An exposed tyrosine stands out from the helical binding site of this target, a NifU family protein from Ureaplasma, beside a patch of leucine and isoleucine ringed by charged residues. All structures and shifts in binding described here come from a computer model assessing predicted interfaces, and none is measured.

Target sequence: MPNKYTPDMHEQDLKKIQSVLNDLRIYVQADGGDFIFDRYENQIVYIQLSGACVGCFLTNVTYEENLKKILMQEVPNIKDVVLTQPNNANPLNPLPFKI

Starting minibinder, 90 residues: SNSDEDAEKDAQLIEFTQWTIEFIIANTGKKLRKKIEKIVKKYGGETLEENLAILLEIKEVLIKARAPNSHLMLVDFGIKRLKEAIAERN

Predicted structure:
Amino acid sequence: MPNKYTPDMHEQDLKKIQSVLNDLRIYVQADGGDFIFDRYENQIVYIQLSGACVGCFLTNVTYEENLKKILMQEVPNIKDVVLTQPNNANPLNPLPFKI
Amino acid sequence: SNSDEDAEKDAQLIEFTQWTIEFIIANTGKKLRKKIEKIVKKYGGETLEENLAILLEIKEVLIKARAPNSHLMLVDFGIKRLKEAIAERN
Repeated sequence: MPNKYTPDMHEQDLKKIQSVLNDLRIYVQADGGDFIFDRYENQIVYIQLSGACVGCFLTNVTYEENLKKILMQEVPNIKDVVLTQPNNANPLNPLPFKI
Repeated sequence: SNSDEDAEKDAQLIEFTQWTIEFIIANTGKKLRKKIEKIVKKYGGETLEENLAILLEIKEVLIKARAPNSHLMLVDFGIKRLKEAIAERN
């Protein structure tokens, strides 16, 4: 009971996650990409890749590693960070047709 | 106590900073690596203030070399947190 991950801890961590991601967006945007916070569930952060050049983000494995390292430093309760591409649509929300 | 909690936070921040330095060294060419190693030797990296000085000089080297923005992201994050921690101690 005392070491349980509570709803209050989840909410505090969620706010910190969003604040950290907002601070980091300028670096990704300067490279022509972007990311969108999707959700924080079961201590896993889900982030969707987006922007004019999603491929730029994919060729930069160090961004994935660096975002994860920073987030886990700031929010130690995070178990994992998952980065997805815009083509990983929910079956109920299919991806838009390509340009 | 606050003193024990502060020491733990400082140690974790120094560890993150050292990880950042090693990551950059591993992902840069020999010329830049030598410059970064000289900077680390110059300051030692034992205190918050020393680590801040290291990252500030590394940032200059990375900007001049047009290093990837993902490296600058790590360095800027470290600088921000080191400045905040130093301000809390003063």

That tyrosine is the target's Tyr27. The binder's fourth helix sets Met73 against it, with Leu74 and Phe77 on the target's Ile70, while its first helix adds Phe16, Trp19 and Phe23. Every change is made to the binder, and each mutant is compared with the baseline, the best design so far.

## Mutant 1

What does Leu13Phe + Ser70Ala do?

Computed binding holds about level, and the baseline stays. Either side chain at 13 only grazes the target's Gln73. Ala70 loses serine's hydrogen bond to target Thr62 but rests against it and Tyr63, suggesting that this bond is dispensable.

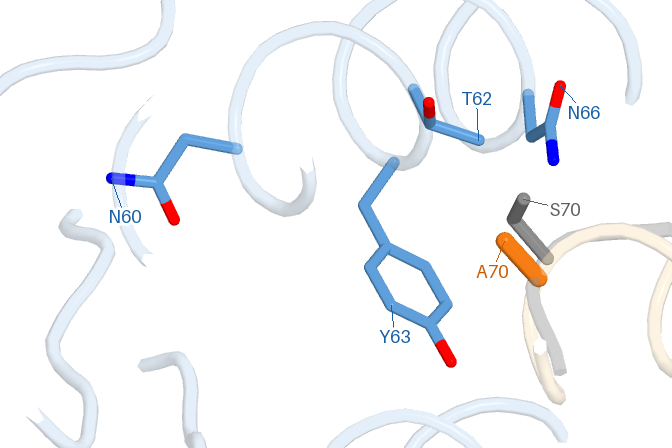
Ser70Ala is shown with the old side chain gray, the new one orange, and target Asn60, Thr62, Tyr63 and Asn66 blue. In every panel, a dashed line is a polar contact in that particular model; the text counts only contacts that most of the models share.

## Mutant 2

How does Met73Lys + Leu74Pro fare?

Computed binding goes down sharply, and no reliable pose emerges. Met73 normally nestles among the target's Leu24, Tyr27, Tyr63, Asn66, Leu67 and Ile70, with the binder's Leu74 alongside. Burying a charge there could be costly, as could putting proline in a helix.

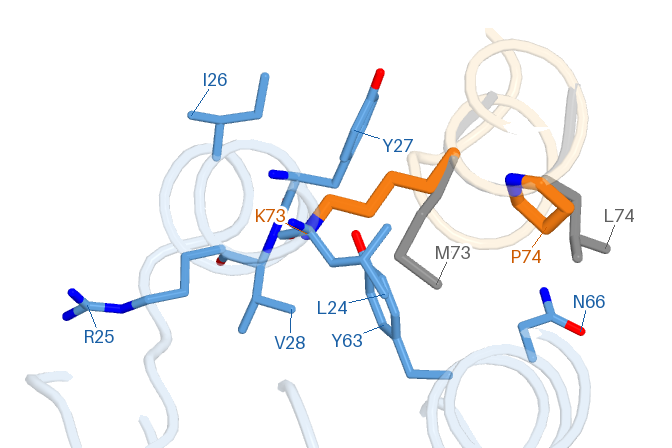
Met73Lys + Leu74Pro is overlaid on the baseline pose near target Leu24, Tyr27, Tyr63 and Asn66.

## Mutant 3

What follows from Leu13Pro + Phe16Val?

Computed binding goes down. Phe16 spans the target's Lys69, Ile70 and Gln73, whereas valine reaches only Gln73. Pro13 makes no lasting contact and may distort the first helix, so either change could be responsible.

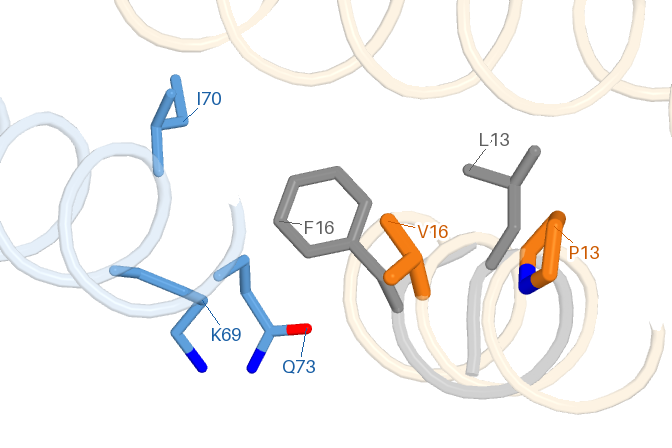
Leu13Pro + Phe16Val appears with target Lys69, Ile70 and Gln73.

## Mutant 4

Where does Phe16Ala + Phe23Trp + Leu72Phe + Asp76Leu lead?

Computed binding goes far down, leaving the binder's placement uncertain. Alanine removes the ring at 16, and leucine cannot reproduce Asp76's hydrogen bond to target Tyr27. Added bulk at binder positions 23 and 72 might also interfere.

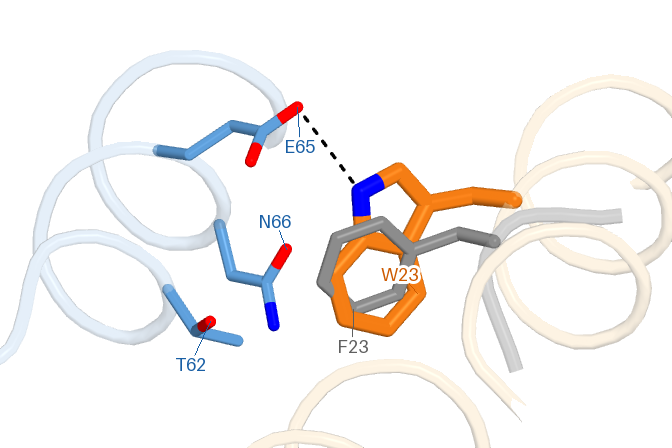
Phe23Trp is drawn beside target Thr62, Glu65 and Asn66.

## Mutant 5

What happens with Met73Val + Phe77Arg?

Computed binding goes down steeply, with no dependable model of the complex. Valine is probably too short for methionine's pocket, and arginine brings a charge where Phe77 covers the target's Ile70 and Glu74. Their effects cannot be separated.

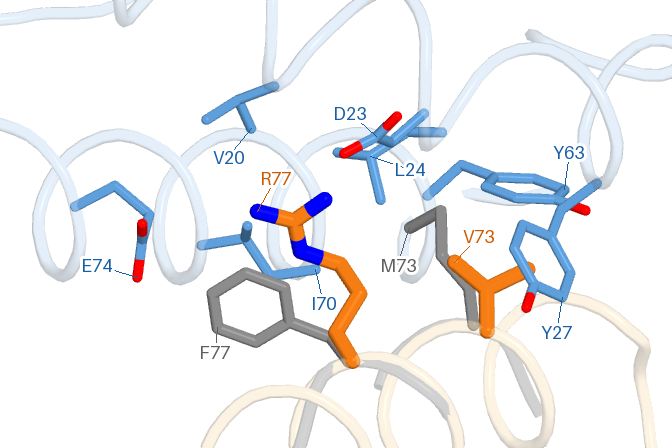
Met73Val + Phe77Arg is laid onto the baseline pose by target Leu24, Tyr27, Ile70 and Glu74.

## Mutant 6

What does Phe77Leu do alone?

It sends computed binding down. Leucine still touches the target's Ile70 but no longer its Glu74, and the binder's Met73 also loses contact with Ile70. Being hydrophobic is apparently not enough at 77, where reaching target Glu74 may matter.

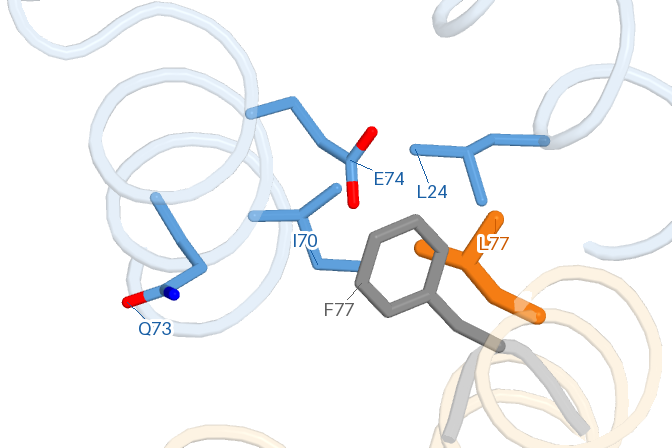
Phe77Leu is shown with target Leu24, Ile70, Gln73 and Glu74.

## Mutant 7

How does Leu74Ser + Phe77Glu compare?

Computed binding goes down a long way, and the binder finds no convincing position. Both original side chains cover the target's Ile70. Serine offers less nonpolar surface, and glutamate may be repelled by target Glu74.

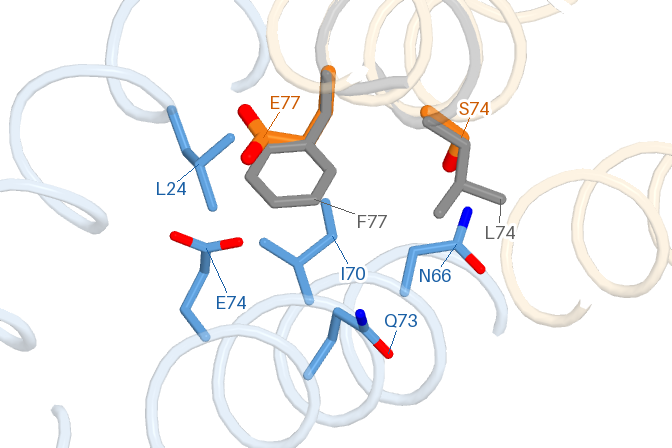
Leu74Ser + Phe77Glu is superimposed on the baseline pose near target Asn66, Ile70 and Glu74.

## Mutant 8

What comes of Phe23Lys + Met73Ala + Leu74Val + Lys80Glu?

Computed binding goes down heavily, and the new contacts cannot be trusted. Binder positions 73 and 74 shrink, 23 loses its ring, and an acid replaces the lysine paired with target Asp23. Any of these could contribute.

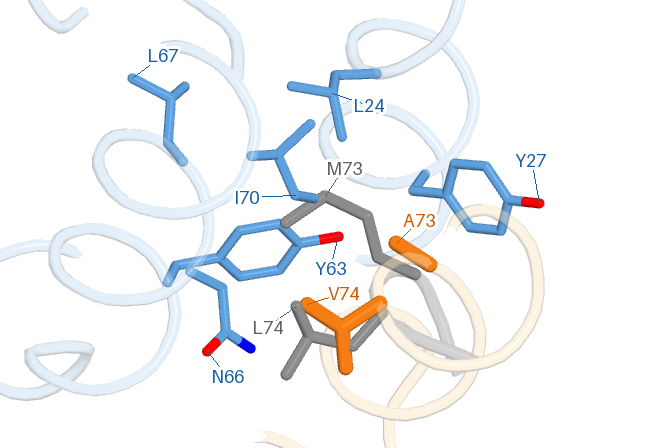
Met73Ala + Leu74Val appears with target Leu24, Tyr27, Leu67 and Ile70.

## Mutant 9

What is the effect of Gln12His + Phe16Leu + Met73Phe + Phe77Trp?

Computed binding goes down greatly, without a well-defined pose. Bulky rings at 73 and 77 may crowd the surface around the target's Ile70, although the first-helix changes could share the blame.

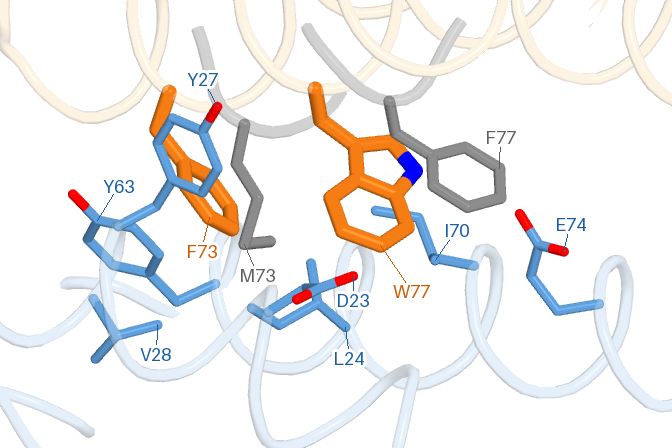
Met73Phe + Phe77Trp is drawn with target Leu24, Tyr27, Ile70 and Glu74.

## Mutant 10

How does Asn69His turn out?

Computed binding is essentially unchanged, so the change is not kept. Histidine hydrogen-bonds to the target's Asp31, as asparagine does, and also leans on its Tyr27 and Ala30. Extra contact need not bring a predicted gain.

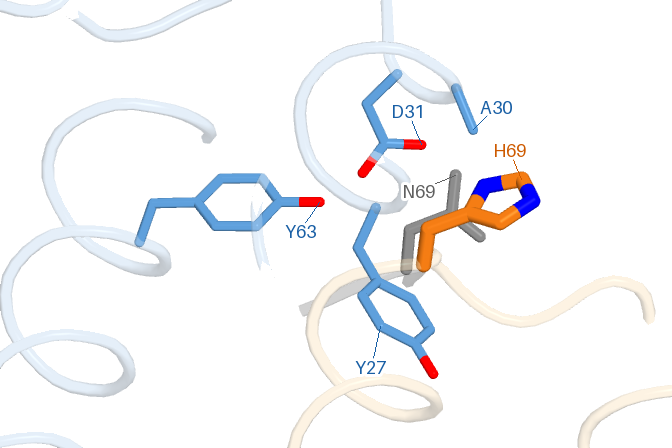
Asn69His is shown beside target Tyr27, Ala30, Asp31 and Tyr63.

## Mutant 11

What results from Leu13Ile + Phe23Ala + Asp76Glu + Lys80Ala?

Computed binding goes down. Ala23 leaves the target's Thr62 and Asn66, Glu76 touches its Tyr27 without the hydrogen bond, and Ala80 gives up the salt bridge to its Asp23. The binder's Phe16 and Met73 also lose some packing, so several losses may add up.

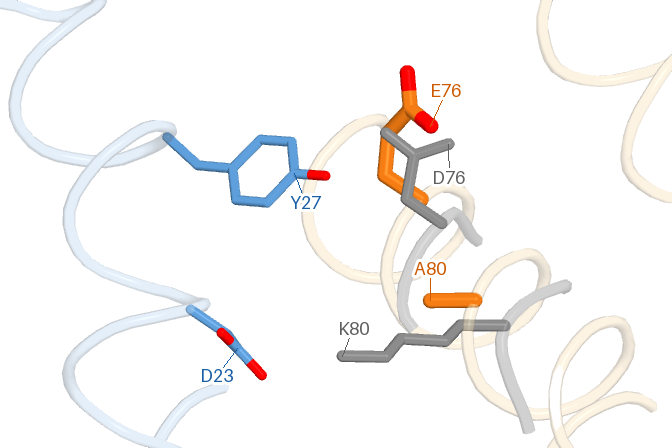
Asp76Glu + Lys80Ala appears with target Asp23 and Tyr27.

## Mutant 12

What about Glu8Lys + Phe23Tyr + Leu56Lys + Ser70His?

Computed binding barely moves, and the starting design remains the baseline. Neither lysine engages the target, and Tyr23 only brushes it. His70 lies against target Thr62 and Tyr63 without serine's hydrogen bonds, again suggesting a tolerant position.

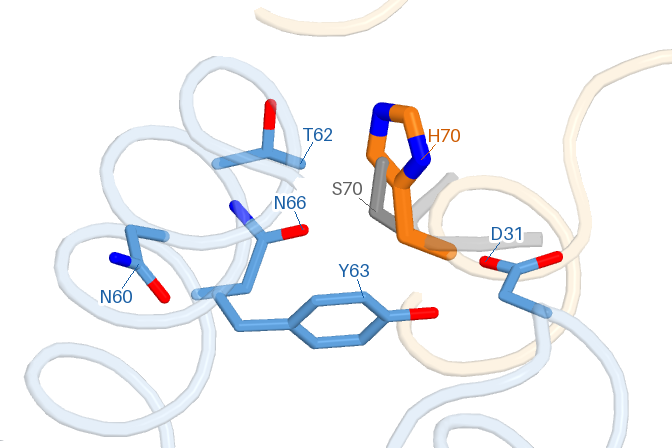
Ser70His is drawn near target Asp31, Thr62, Tyr63 and Asn66.

## Mutant 13

What does Phe16Tyr do alone?

Computed binding goes up, and this mutant becomes the baseline. Tyrosine covers the same target residues as phenylalanine: Lys69, Ile70 and Gln73. Its hydroxyl may suit this partly polar edge, but the contacts do not explain the gain.

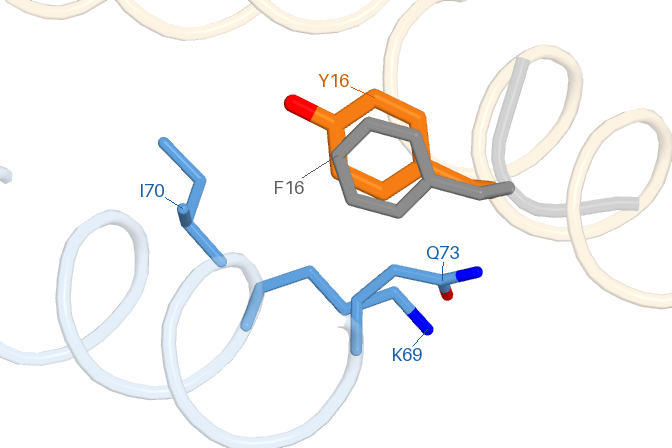
Phe16Tyr is shown against target Lys69, Ile70 and Gln73.

## Mutant 14

How does Leu13Val + Tyr16Ile + Asn69Ser + Phe77Val fare?

Computed binding goes down sharply, and no clear docking arrangement remains. The binder's rings on the target's Ile70 become smaller, beta-branched residues, which reach less far and favor helices less. Ser69 might also hold target Asp31 less well than asparagine.

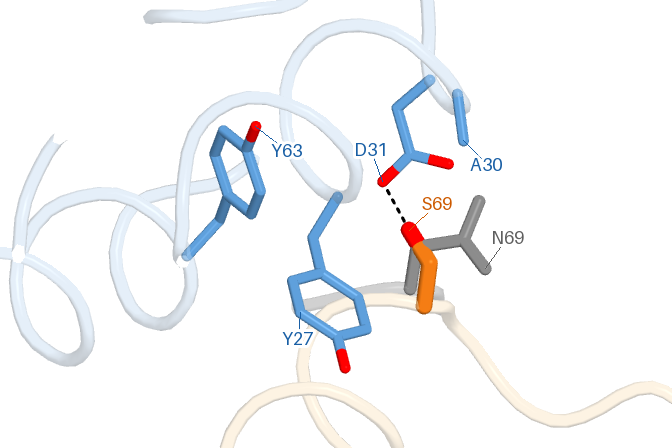
Asn69Ser appears near target Tyr27, Ala30, Asp31 and Tyr63.

## Mutant 15

Where does Trp19Tyr + Val40Ala + Asn69Gly + Ser70Met lead?

Computed binding goes up, and all four changes enter the baseline. Tyr19 keeps tryptophan's contact with the target's Lys69 and adds a hydrogen bond to its Asn66. Met70 lies across target Thr62, Tyr63 and Asn66, and the backbones of Gly69 and Met70 both bond to target Asp31. Ala40 makes no stable contact.

Elsewhere, the binder's Leu72 settles onto target Tyr27, while Met73 leaves target Tyr63. No single change can claim the gain.

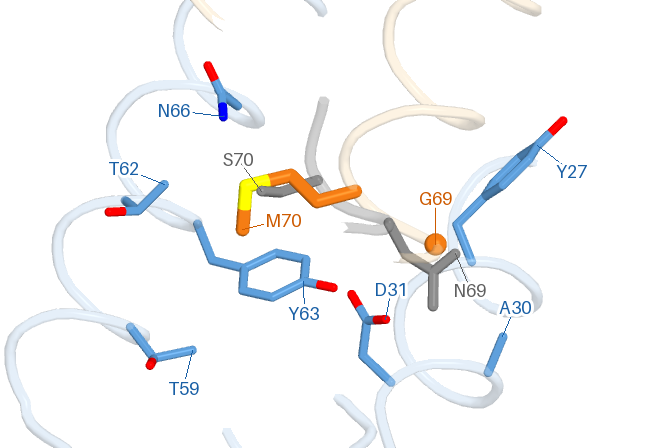
Asn69Gly + Ser70Met is drawn with target Asp31, Thr62, Tyr63 and Asn66.

## Mutant 16

What happens with Gln12Lys + Met70Lys?

Computed binding stays about the same, and neither change is kept. Lys12, like glutamine, only skims the target's Gln73. Lys70 still rests on target Tyr63 but loses packing with Thr62 and Asn66. A new salt bridge from binder Glu15 to target Lys69 may compensate.

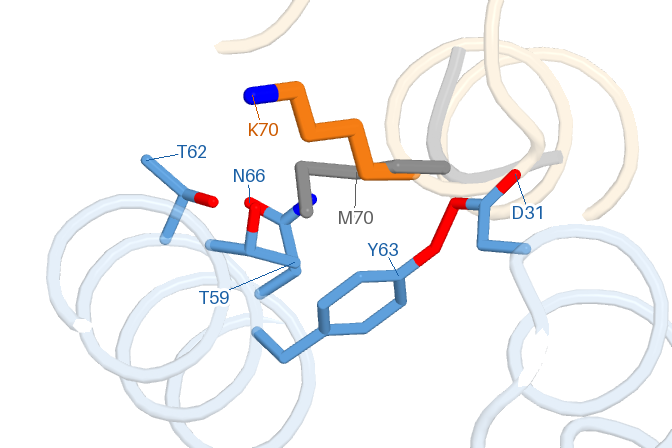
Met70Lys is shown near target Asp31, Thr62, Tyr63 and Asn66.

## Mutant 17

What follows from Tyr16Phe + Phe77Asn?

Computed binding goes up, and both changes are kept. Asn77 stays on the target's Ile70 and hydrogen-bonds to its Glu74. Phe16 releases target Gln73, which the binder's Gln12 and Arg81 now engage, although Arg81 loses its salt bridge to target Glu74. Since Tyr16Phe undoes an earlier gain, Asn77 is a plausible contributor, but it is not tested alone.

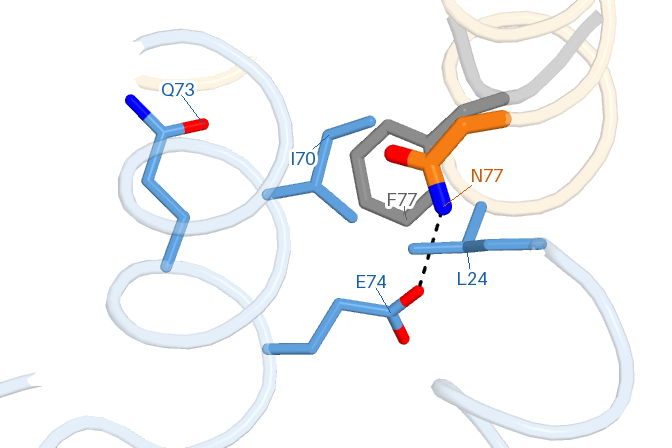
Phe77Asn appears with target Leu24, Ile70, Gln73 and Glu74.

## What the target wants

Mutant 17 is the best overall, with computed binding far above the start and a confidently predicted interface. It carries Trp19Tyr + Val40Ala + Asn69Gly + Ser70Met + Phe77Asn.

Final sequence: SNSDEDAEKDAQLIEFTQYTIEFIIANTGKKLRKKIEKIAKKYGGETLEENLAILLEIKEVLIKARAPGMHLMLVDNGIKRLKEAIAERN

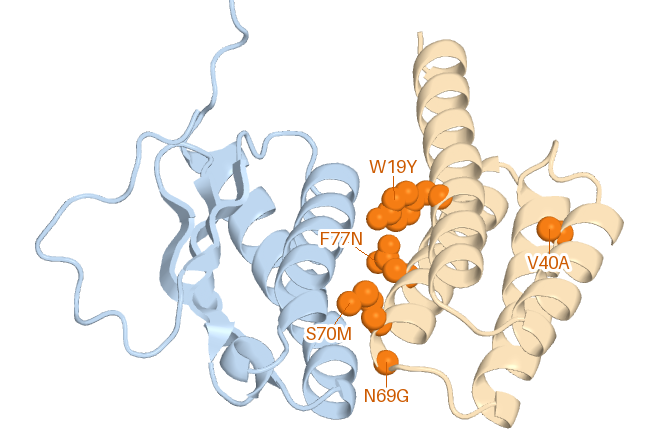
The final complex shows the target in pale blue and the binder in pale orange, with side chains that differ from the start as orange spheres.

The predictions favor a hydrophobic center: flexible Met73 in the pocket beside the target's Tyr27, with Leu74 and an aromatic ring at binder position 16 covering the target's Ile70. The evidence for 73 and 74 comes only from combined changes.

Around that center, they favor matched polar partners: binder Tyr19 with target Asn66, binder Asp76 with target Tyr27, and binder Asn77 and Lys80 with target Glu74. Binder positions 69 and 70 accept varied side chains, and in the best design their backbones bond to target Asp31.

The predictions argue against proline in the contact helices, smaller aliphatic residues at binder positions 16 and 77, charge or a very different shape at 73, and acids at 77 or 80 facing the target's acidic rim.